# Nanobody recognition of a Bacillus glycosyltransferase

The target is a family 2 glycosyltransferase from the Bacillus subtilis group, possibly a single domain of it.

Target sequence: MYKPCDKKTIVSFTMVKNEADIIEVFIRYNLKFLDHMFISINRPNDETRTILQNLLNEGLPITLWEDDDPSFEQNKKTTEAYHKISKEFNFDAIIFWTPMSLYMEI

Starting nanobody: QVQLVESGGGLVQAGGSLRLSCAASGFTVSDNPMRWYRQAPGKEREWVAAISSSGGSTYYADSVKGRFTISRDNAKNTVYLQMNSLKPEDTAVYYCNVLATDPGRKYTPYWGQGTQVTVSA

Predicted structure:
């Protein structure tokens, strides 16, 4: 066997609404470990969308969705995102977490 | 199949310059955003620069702005990273990266094998 760059492809999915105060730090930190981040934007009324668009334009490996559905169907939306990502992208692992996860875990 | 092959690394003194190349096959570089990353021993991978597919817009990490320039040559299907005013902190293995697909396949992040850049004080 050759010794190519034998890297596992690790991606994440995150749903955000009003996270303008932490979203840039969250993304830049996690992209040290992840190959790609998928972010669903759910009807924010702060600068969250603008910050995310600026990061995308900077060339960071992220994909942004708009989610205009106001419903509280988090499990359903996560399942739909998994199927959408799995259908179009190859990855070895996917992490489902929120910007708060870094502050709530050890 | 998609392949990326980096070259042009070496040993250089601080303040010096190097030009890295990323030769691509299995896809067209002008059709896909291309990126450079680097990783020093024992450290996390760090994004360095990107070039967009359309228009060729370029983007840089703050740590390299003004010193590094990403470009591409579509005729050679190759992306470049011109590195000027090199510092010891730039010492790393440099990788190019693309999110690309073979026809009828899913998008996949592809990485090259990397090229070593060592900047001595």
């Amino acid at each position: 066997m050759y010794k190519p760059c034998d890297k596992k492809t690790i991606v994440s999915f995150t749903m955000v609404k009003n996270e303008a105060d932490i979203i840039e730090v969250f993304i830049r930190y996690n992209l040290k470990f992840l190959d790609h981040m998928f972010i669903s934007i759910n009807r924010p009324n702060d600068e969250t969308r603008t910050i995310l668009q600026n990061l995308l334009n900077e060339g960071l490996p992220i994909t942004l969705w708009e989610d205009d559905d106001p419903s509280f169907e988090q499990n359903k939306k996560t399942t739909e995102a998994y199927h959408k990502i799995s259908k179009e992208f190859n990855f070895d692992a996917i992490i489902f977490w929120t910007p708060m996860s870094l502050y709530m875990e050890i | 199949q998609v392949q990326l092959v980096e070259s042009g690394g070496g040993l250089v003194q601080a303040g010096g310059s190097l030009r890295l190349s990323c030769a691509a096959s299995g896809f067209t570089v002008s059709d896909n955003p291309m990126r450079w990353y680097r990783q020093a021993p024992g450290k996390e991978r760090e994004w360095v620069a990107a070039i967009s597919s359309s228009g060729g817009s370029t983007y840089y990490a703050d740590s390299v702005k003004g010193r590094f320039t990403i470009s591409r040559d579509n005729a050679k299907n190759t992306v470049y990273l011109q590195m000027n005013s090199l510092k010891p902190e730039d010492t790393a293995v440099y990788y190019c990266n693309v999110l690309a697909t073979d026809p009828g396949r899913k998008y996949t992040p592809y990485w090259g094998q990397g090229t070593q850049v060592t900047v001595s004080a």

The site includes two helix ends with their following loops, target L56–P61 and S86–N90, and a patch around target K7, T9 and K32–H36. Initially, the binder's CDR1 and CDR2 meet the first segment, CDR3 meets the second, and framework residues cover much of the patch.

Numbering is sequential along each chain, and residues belong to the binder unless marked as the target's. All structures and binding outcomes are computed predictions, untested by experiment. Each trial edits the incumbent, the best design so far.

## CDR2 and CDR3 at the helix ends

Trial 1 combines R35P and Y59K. R35 hydrogen-bonds to the backbone of target G59 and rests on target P61; Y59 bonds to the backbone of target N57 and lies against target N57 and E58. The pair weakens predicted binding. No reliable pose emerges, though proline could not supply arginine's hydrogen bond.

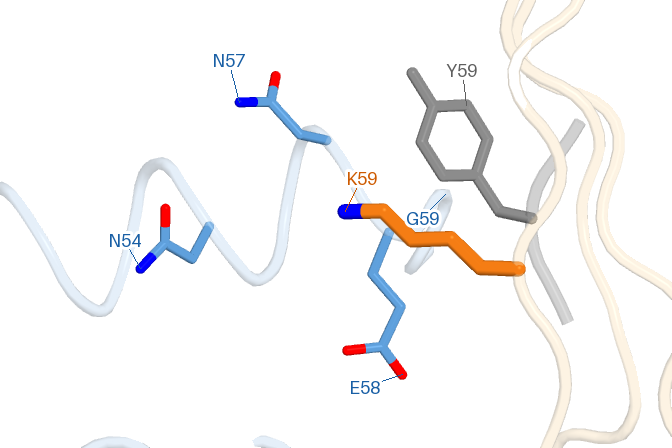
Y59K near target N57 and E58, with the old side chain gray, the new one orange and target residues blue. Throughout, dashed lines are the polar contacts of just the one model drawn; some don't hold up in repeat predictions, and the text doesn't count them.

Trial 2 pairs Y59R, at the same helix end, with Y107L. Y107 lies on target F89 and forms backbone-to-backbone hydrogen bonds with target E88 and N90. For predicted binding, the combination is detrimental. Its placement is uncertain, and neither edit can be singled out.

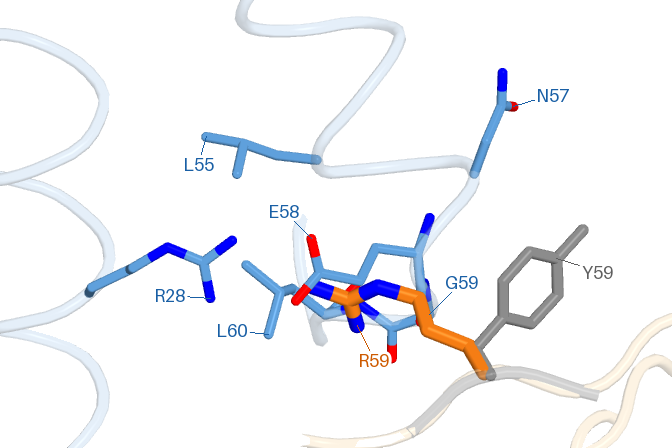
Y59R overlaid on the earlier pose, near target N57 and E58.

Trial 3 makes Y59N, K106R and T108L. K106 hydrogen-bonds to the backbone of target S86 and runs along target K87–N90, while T108 bonds to target N90. The variant is predicted to bind less tightly than the incumbent. Without a dependable pose, disturbed hydrogen bonding is only a possible cause.

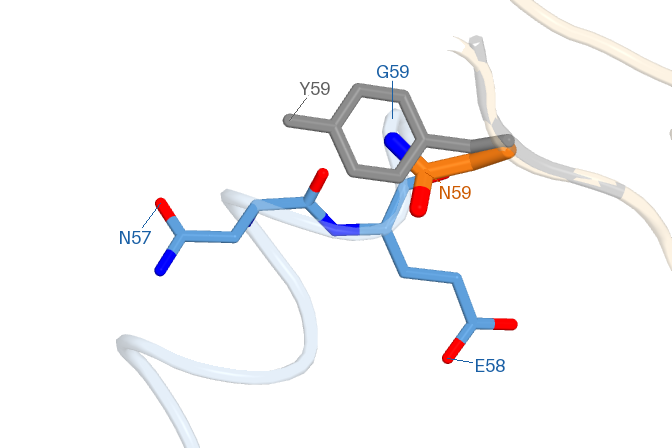
Y59N overlaid on the earlier pose, near target N57–G59.

Trial 4 joins Y59H, beside target N57, to T101R, where threonine has no stable contact. With both in place, the binder outperforms the incumbent in the prediction, and both are carried forward. H59 keeps the backbone bond and R101 forms a salt bridge with target E88, although W111 loses contact with target K7. The new charge pair is a plausible source of the gain, but histidine may contribute.

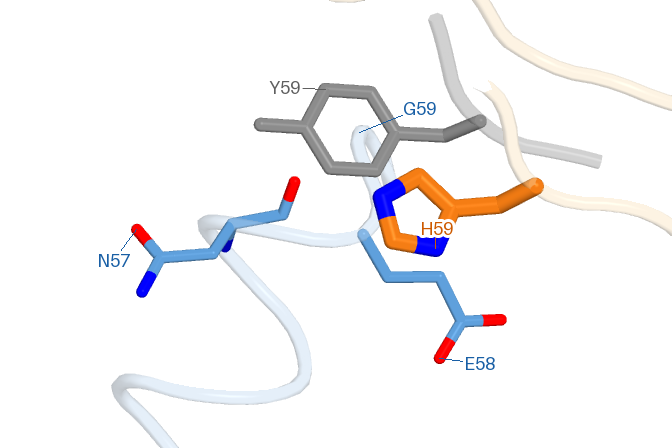
Y59H beside target N57, E58 and G59.

Trial 5 applies H59Y and T108Q to residues that hydrogen-bond to target N57 and N90, respectively. The edits weaken modelled binding and leave the pose uncertain. Histidine may suit its position better, or glutamine may be too long to replace threonine.

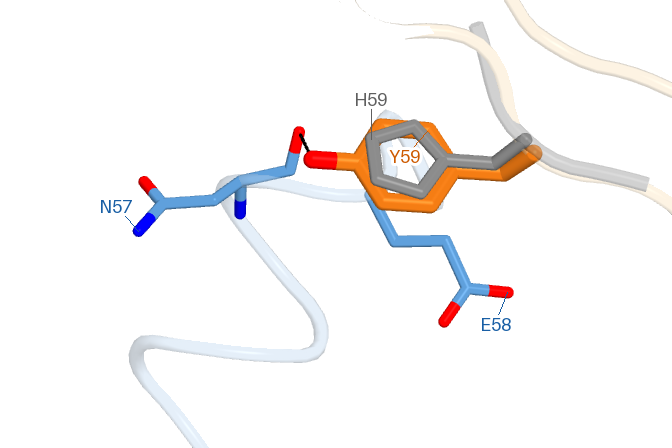
H59Y beside target N57 and E58.

## CDR3 along target S86–N90

Trial 6 makes Y107Q alone, replacing the ring that lies on target F89. For predicted binding, the edit is roughly neutral and is not kept. Q107 preserves that packing and the backbone bonds, suggesting that the ring is dispensable.

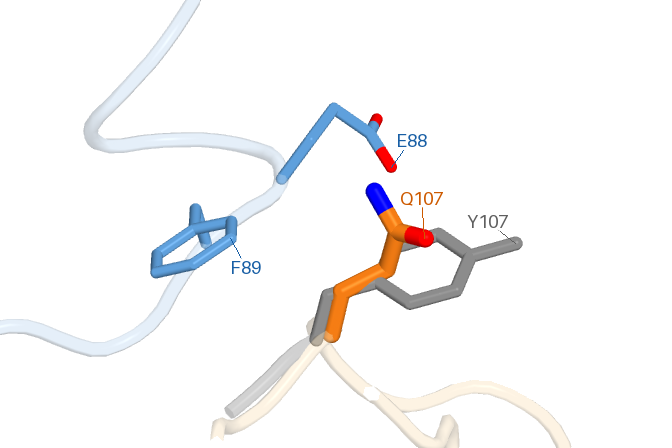
Y107Q against target E88 and F89.

Trial 7 combines R35G, L99M and R101N. The old residues bond to target G59, touch target F89 and pair with target E88, respectively. The variant is expected to bind far less tightly than the incumbent. It has no trustworthy pose; losing both arginines' interactions is a likely explanation.

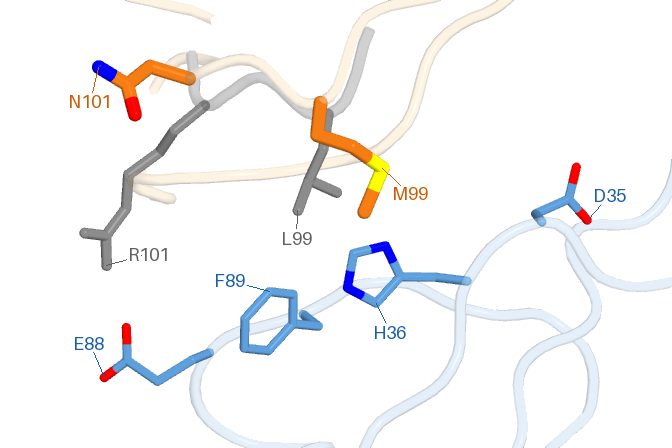
L99M and R101N overlaid on the earlier pose, near target H36, E88 and F89.

Trial 8 makes K106S and Y107L, changing neighbours that both touch target F89 and bond to the target backbone. In the prediction, this binder falls far short of the incumbent, with no settled placement. Serine is probably too short to reach target S86, though leucine, also present in trial 2, may share the blame.

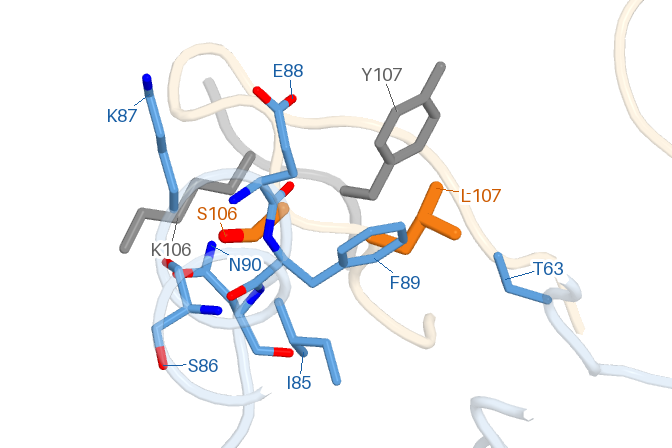
K106S and Y107L overlaid on the earlier pose, along target S86–N90.

Trial 9 applies L99M and Y107F to two residues resting on target F89. Predicted binding is about unchanged, and the incumbent stays. Both replacements keep the old contacts, and M99 also reaches target H36. These conservative edits apparently preserve the fit, with no evident reward for the extra contact.

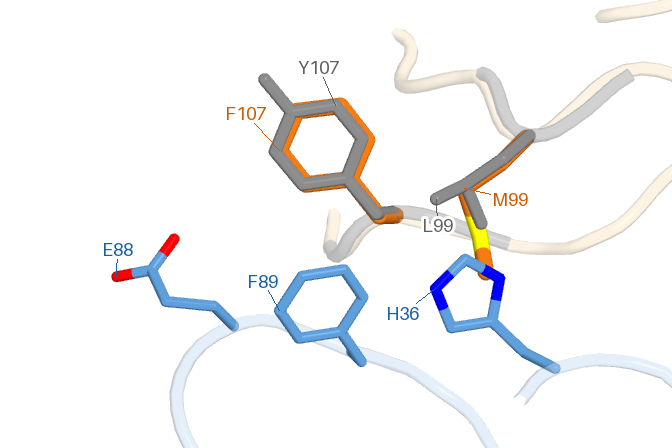
Y107F and L99M near target H36, E88 and F89.

Trial 10 makes K106D alone, replacing the lysine bonded to target S86. For computed binding, the edit is strongly detrimental. No reliable pose results, but chemistry suggests a reason: exposed carbonyls at a helix's C-terminal end favor a positive group, whereas aspartate is short, negative and potentially repelled by target E88.

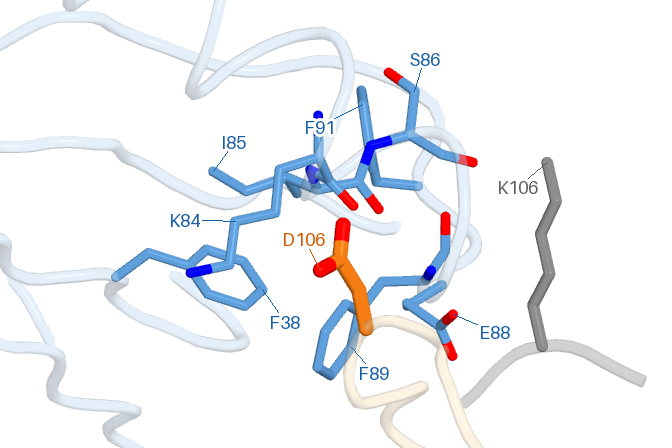
K106D overlaid on the earlier pose, near target S86, E88 and F89.

## The rim of the interface

Trial 11 introduces P33V in CDR1, where proline makes no lasting contact. The variant is predicted to bind more tightly than the incumbent and replaces it. V33 settles against target G59. Elsewhere, R45 trades its salt bridge with target D35 for packing and a backbone bond at target K32, and T108 loses its packing on target N90. Valine probably covers the surface that glycine leaves exposed, though removing proline may also relax the loop.

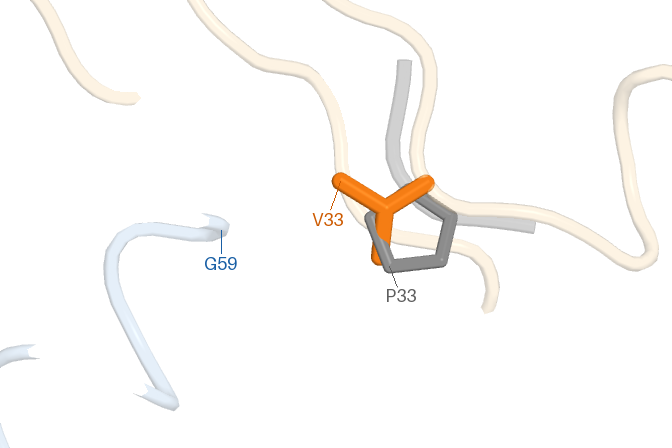
P33V beside target G59.

Trial 12 combines S52R, at a serine without stable contacts, and Y107Q, over target F89. With these in place, the binder outperforms the incumbent in modelled binding, and both are kept. R52 hydrogen-bonds to the backbone of target L56 and lies against target N57, while Q107 retains tyrosine's contacts. T108 regains its packing and R45 loses its bond to target K32. Since Y107Q alone was neutral in an earlier design, arginine's reach to the helix end probably explains the gain.

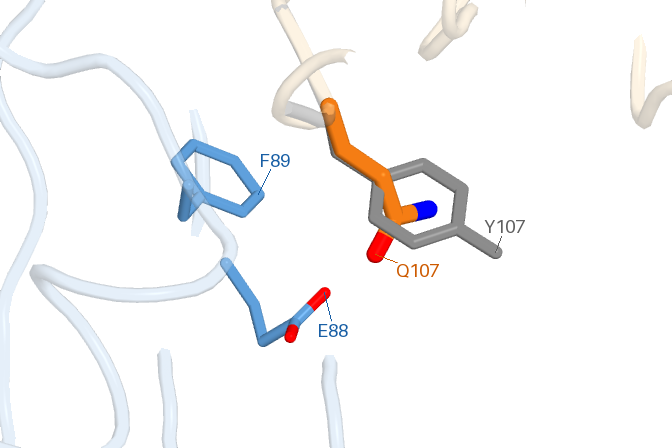
Y107Q next to target E88 and F89.

Trial 13 makes S53D, D102S and R105G, all at positions lacking steady target contacts. Together they strengthen predicted binding and are carried forward. S102 only grazes target N90, and the others still make no stable contact, so the contacts do not explain the improvement.

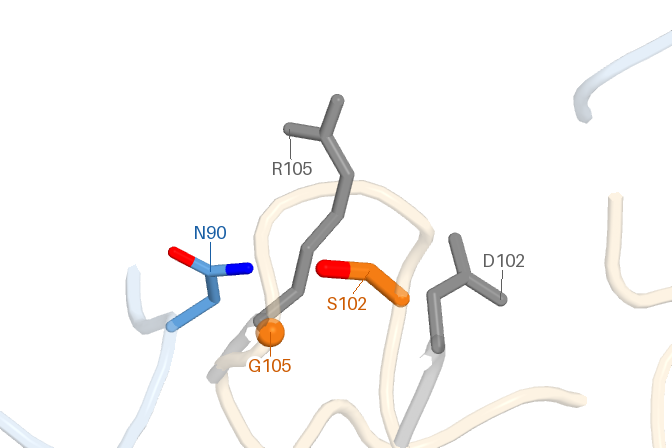
D102S and R105G with target N90.

## Target L56–P61 and the surface under CDR3

Trial 14 combines V33N, R35M and P109Y. V33 and R35 both meet target G59, while P109 sits on target T9, D35 and F89. For predicted binding, the set is highly detrimental. N33 loses contact, and M35 merely brushes target G59 and P61. Y109 touches target D35 and bonds to target H36, and R45 recovers its salt bridge, but A50 and R52 lose packing and W111 loses its bond to target D35. The additions apparently cannot offset a loosened hold around target G59.

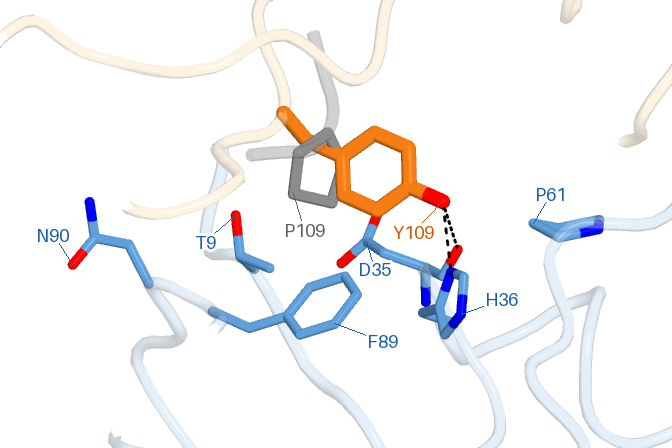
P109Y among target T9, D35, H36 and F89.

Trial 15 applies R52E and H59T to the residues bonded to the backbone of target L56 and N57. The variant is predicted to bind much less tightly than the incumbent. The backbone bonds move to target G59 and E58, respectively, and V33 and A50 no longer pack against target G59. That lost packing, and a negative charge near target E58, may account for the decline.

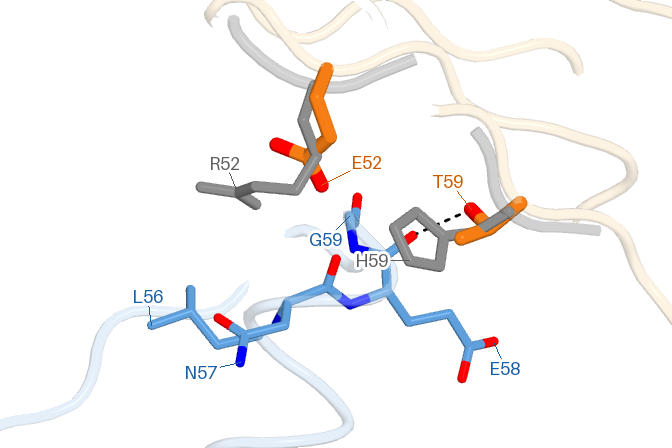
R52E and H59T along target L56–G59.

Trial 16 returns the same two backbone-bonding residues to their originals with R52S and H59Y. This binder underperforms the incumbent in the prediction. Y59 keeps histidine's contacts, but S52 has no stable partner. A50 leaves target G59, while K106 gains contact with target K87. Losing arginine's reach is a likely cause, although trial 5 also lost ground with H59Y.

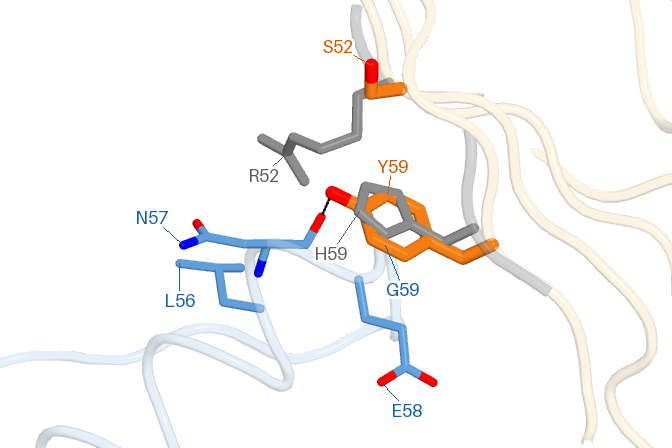
H59Y and R52S along target L56–G59.

Trial 17 makes R52H, L99Y and K106Y, at residues that meet target L56, F89 and S86, respectively. The edits greatly weaken predicted binding, and no dependable pose is found. Rigid rings may substitute poorly for flexible, positive side chains at the helix ends, and Y99 could add crowding.

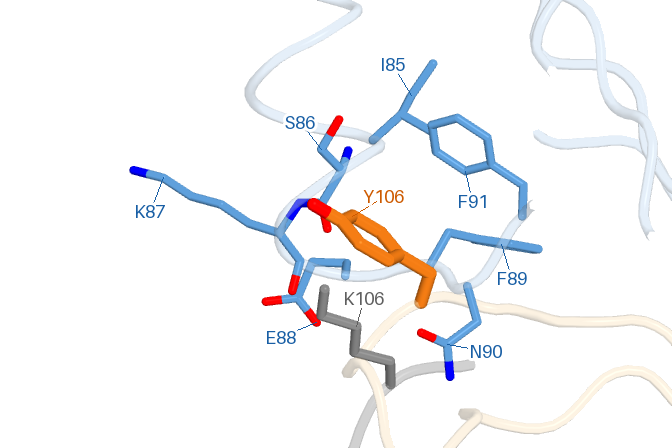
K106Y overlaid on the earlier pose, along target S86–N90.

Trial 18 pairs R35L with Y110V. R35 holds target G59 and P61, whereas Y110 has no steady contact. For modelled binding, the pair is severely detrimental. The binder adopts a different pose, with L35 just grazing target I94 and I95. Leucine cannot make arginine's side-chain hydrogen bond, which may help fix the orientation, though Y110V could also matter.

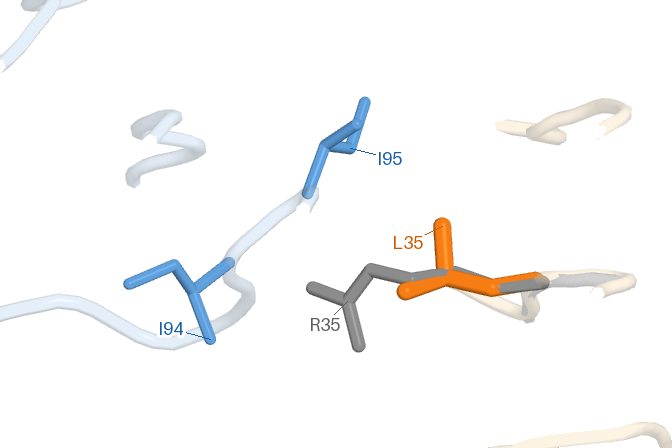
R35L near target I94 and I95, with the old binder overlaid on the new pose.

## The whole interface

The best design is the product of trial 13, carrying P33V, S52R, S53D, Y59H, T101R, D102S, R105G and Y107Q. It is predicted to bind far better than the start, with a confidently modelled interface.

Final sequence: QVQLVESGGGLVQAGGSLRLSCAASGFTVSDNVMRWYRQAPGKEREWVAAIRDSGGSTHYADSVKGRFTISRDNAKNTVYLQMNSLKPEDTAVYYCNVLARSPGGKQTPYWGQGTQVTVSA

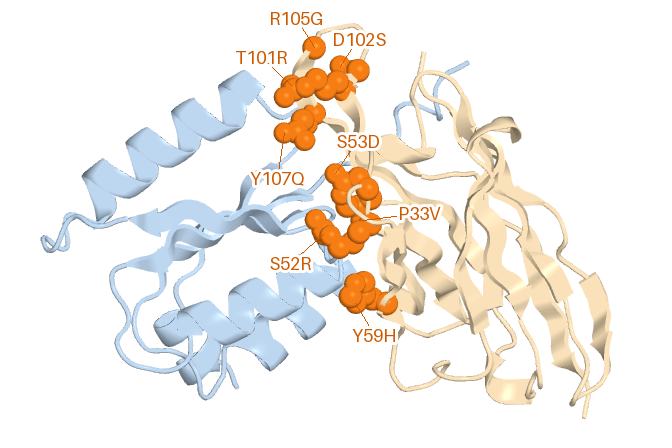
The final complex, with the target pale blue, the binder pale orange and side chains that differ from the start as orange spheres.

The predictions favor long, positive side chains that hydrogen-bond to the target's backbone: R35 to target G59, R52 to target L56 and K106 to target S86. Of these, only K106 is tested by a single edit. They also favor a compact nonpolar valine at position 33, and H59 at target N57 together with R101 opposite target E88.

Around target F89 there is more latitude. Position 99 accepts leucine or methionine, and position 107, which bonds through its backbone, accepts tyrosine, phenylalanine or glutamine. T108 and P109 are best retained, though that evidence comes from combined edits. The predictions disfavor aspartate at position 106, combinations that put acidic, short or aromatic residues at 52 or 106, and those that remove R35 or loosen the packing on target G59.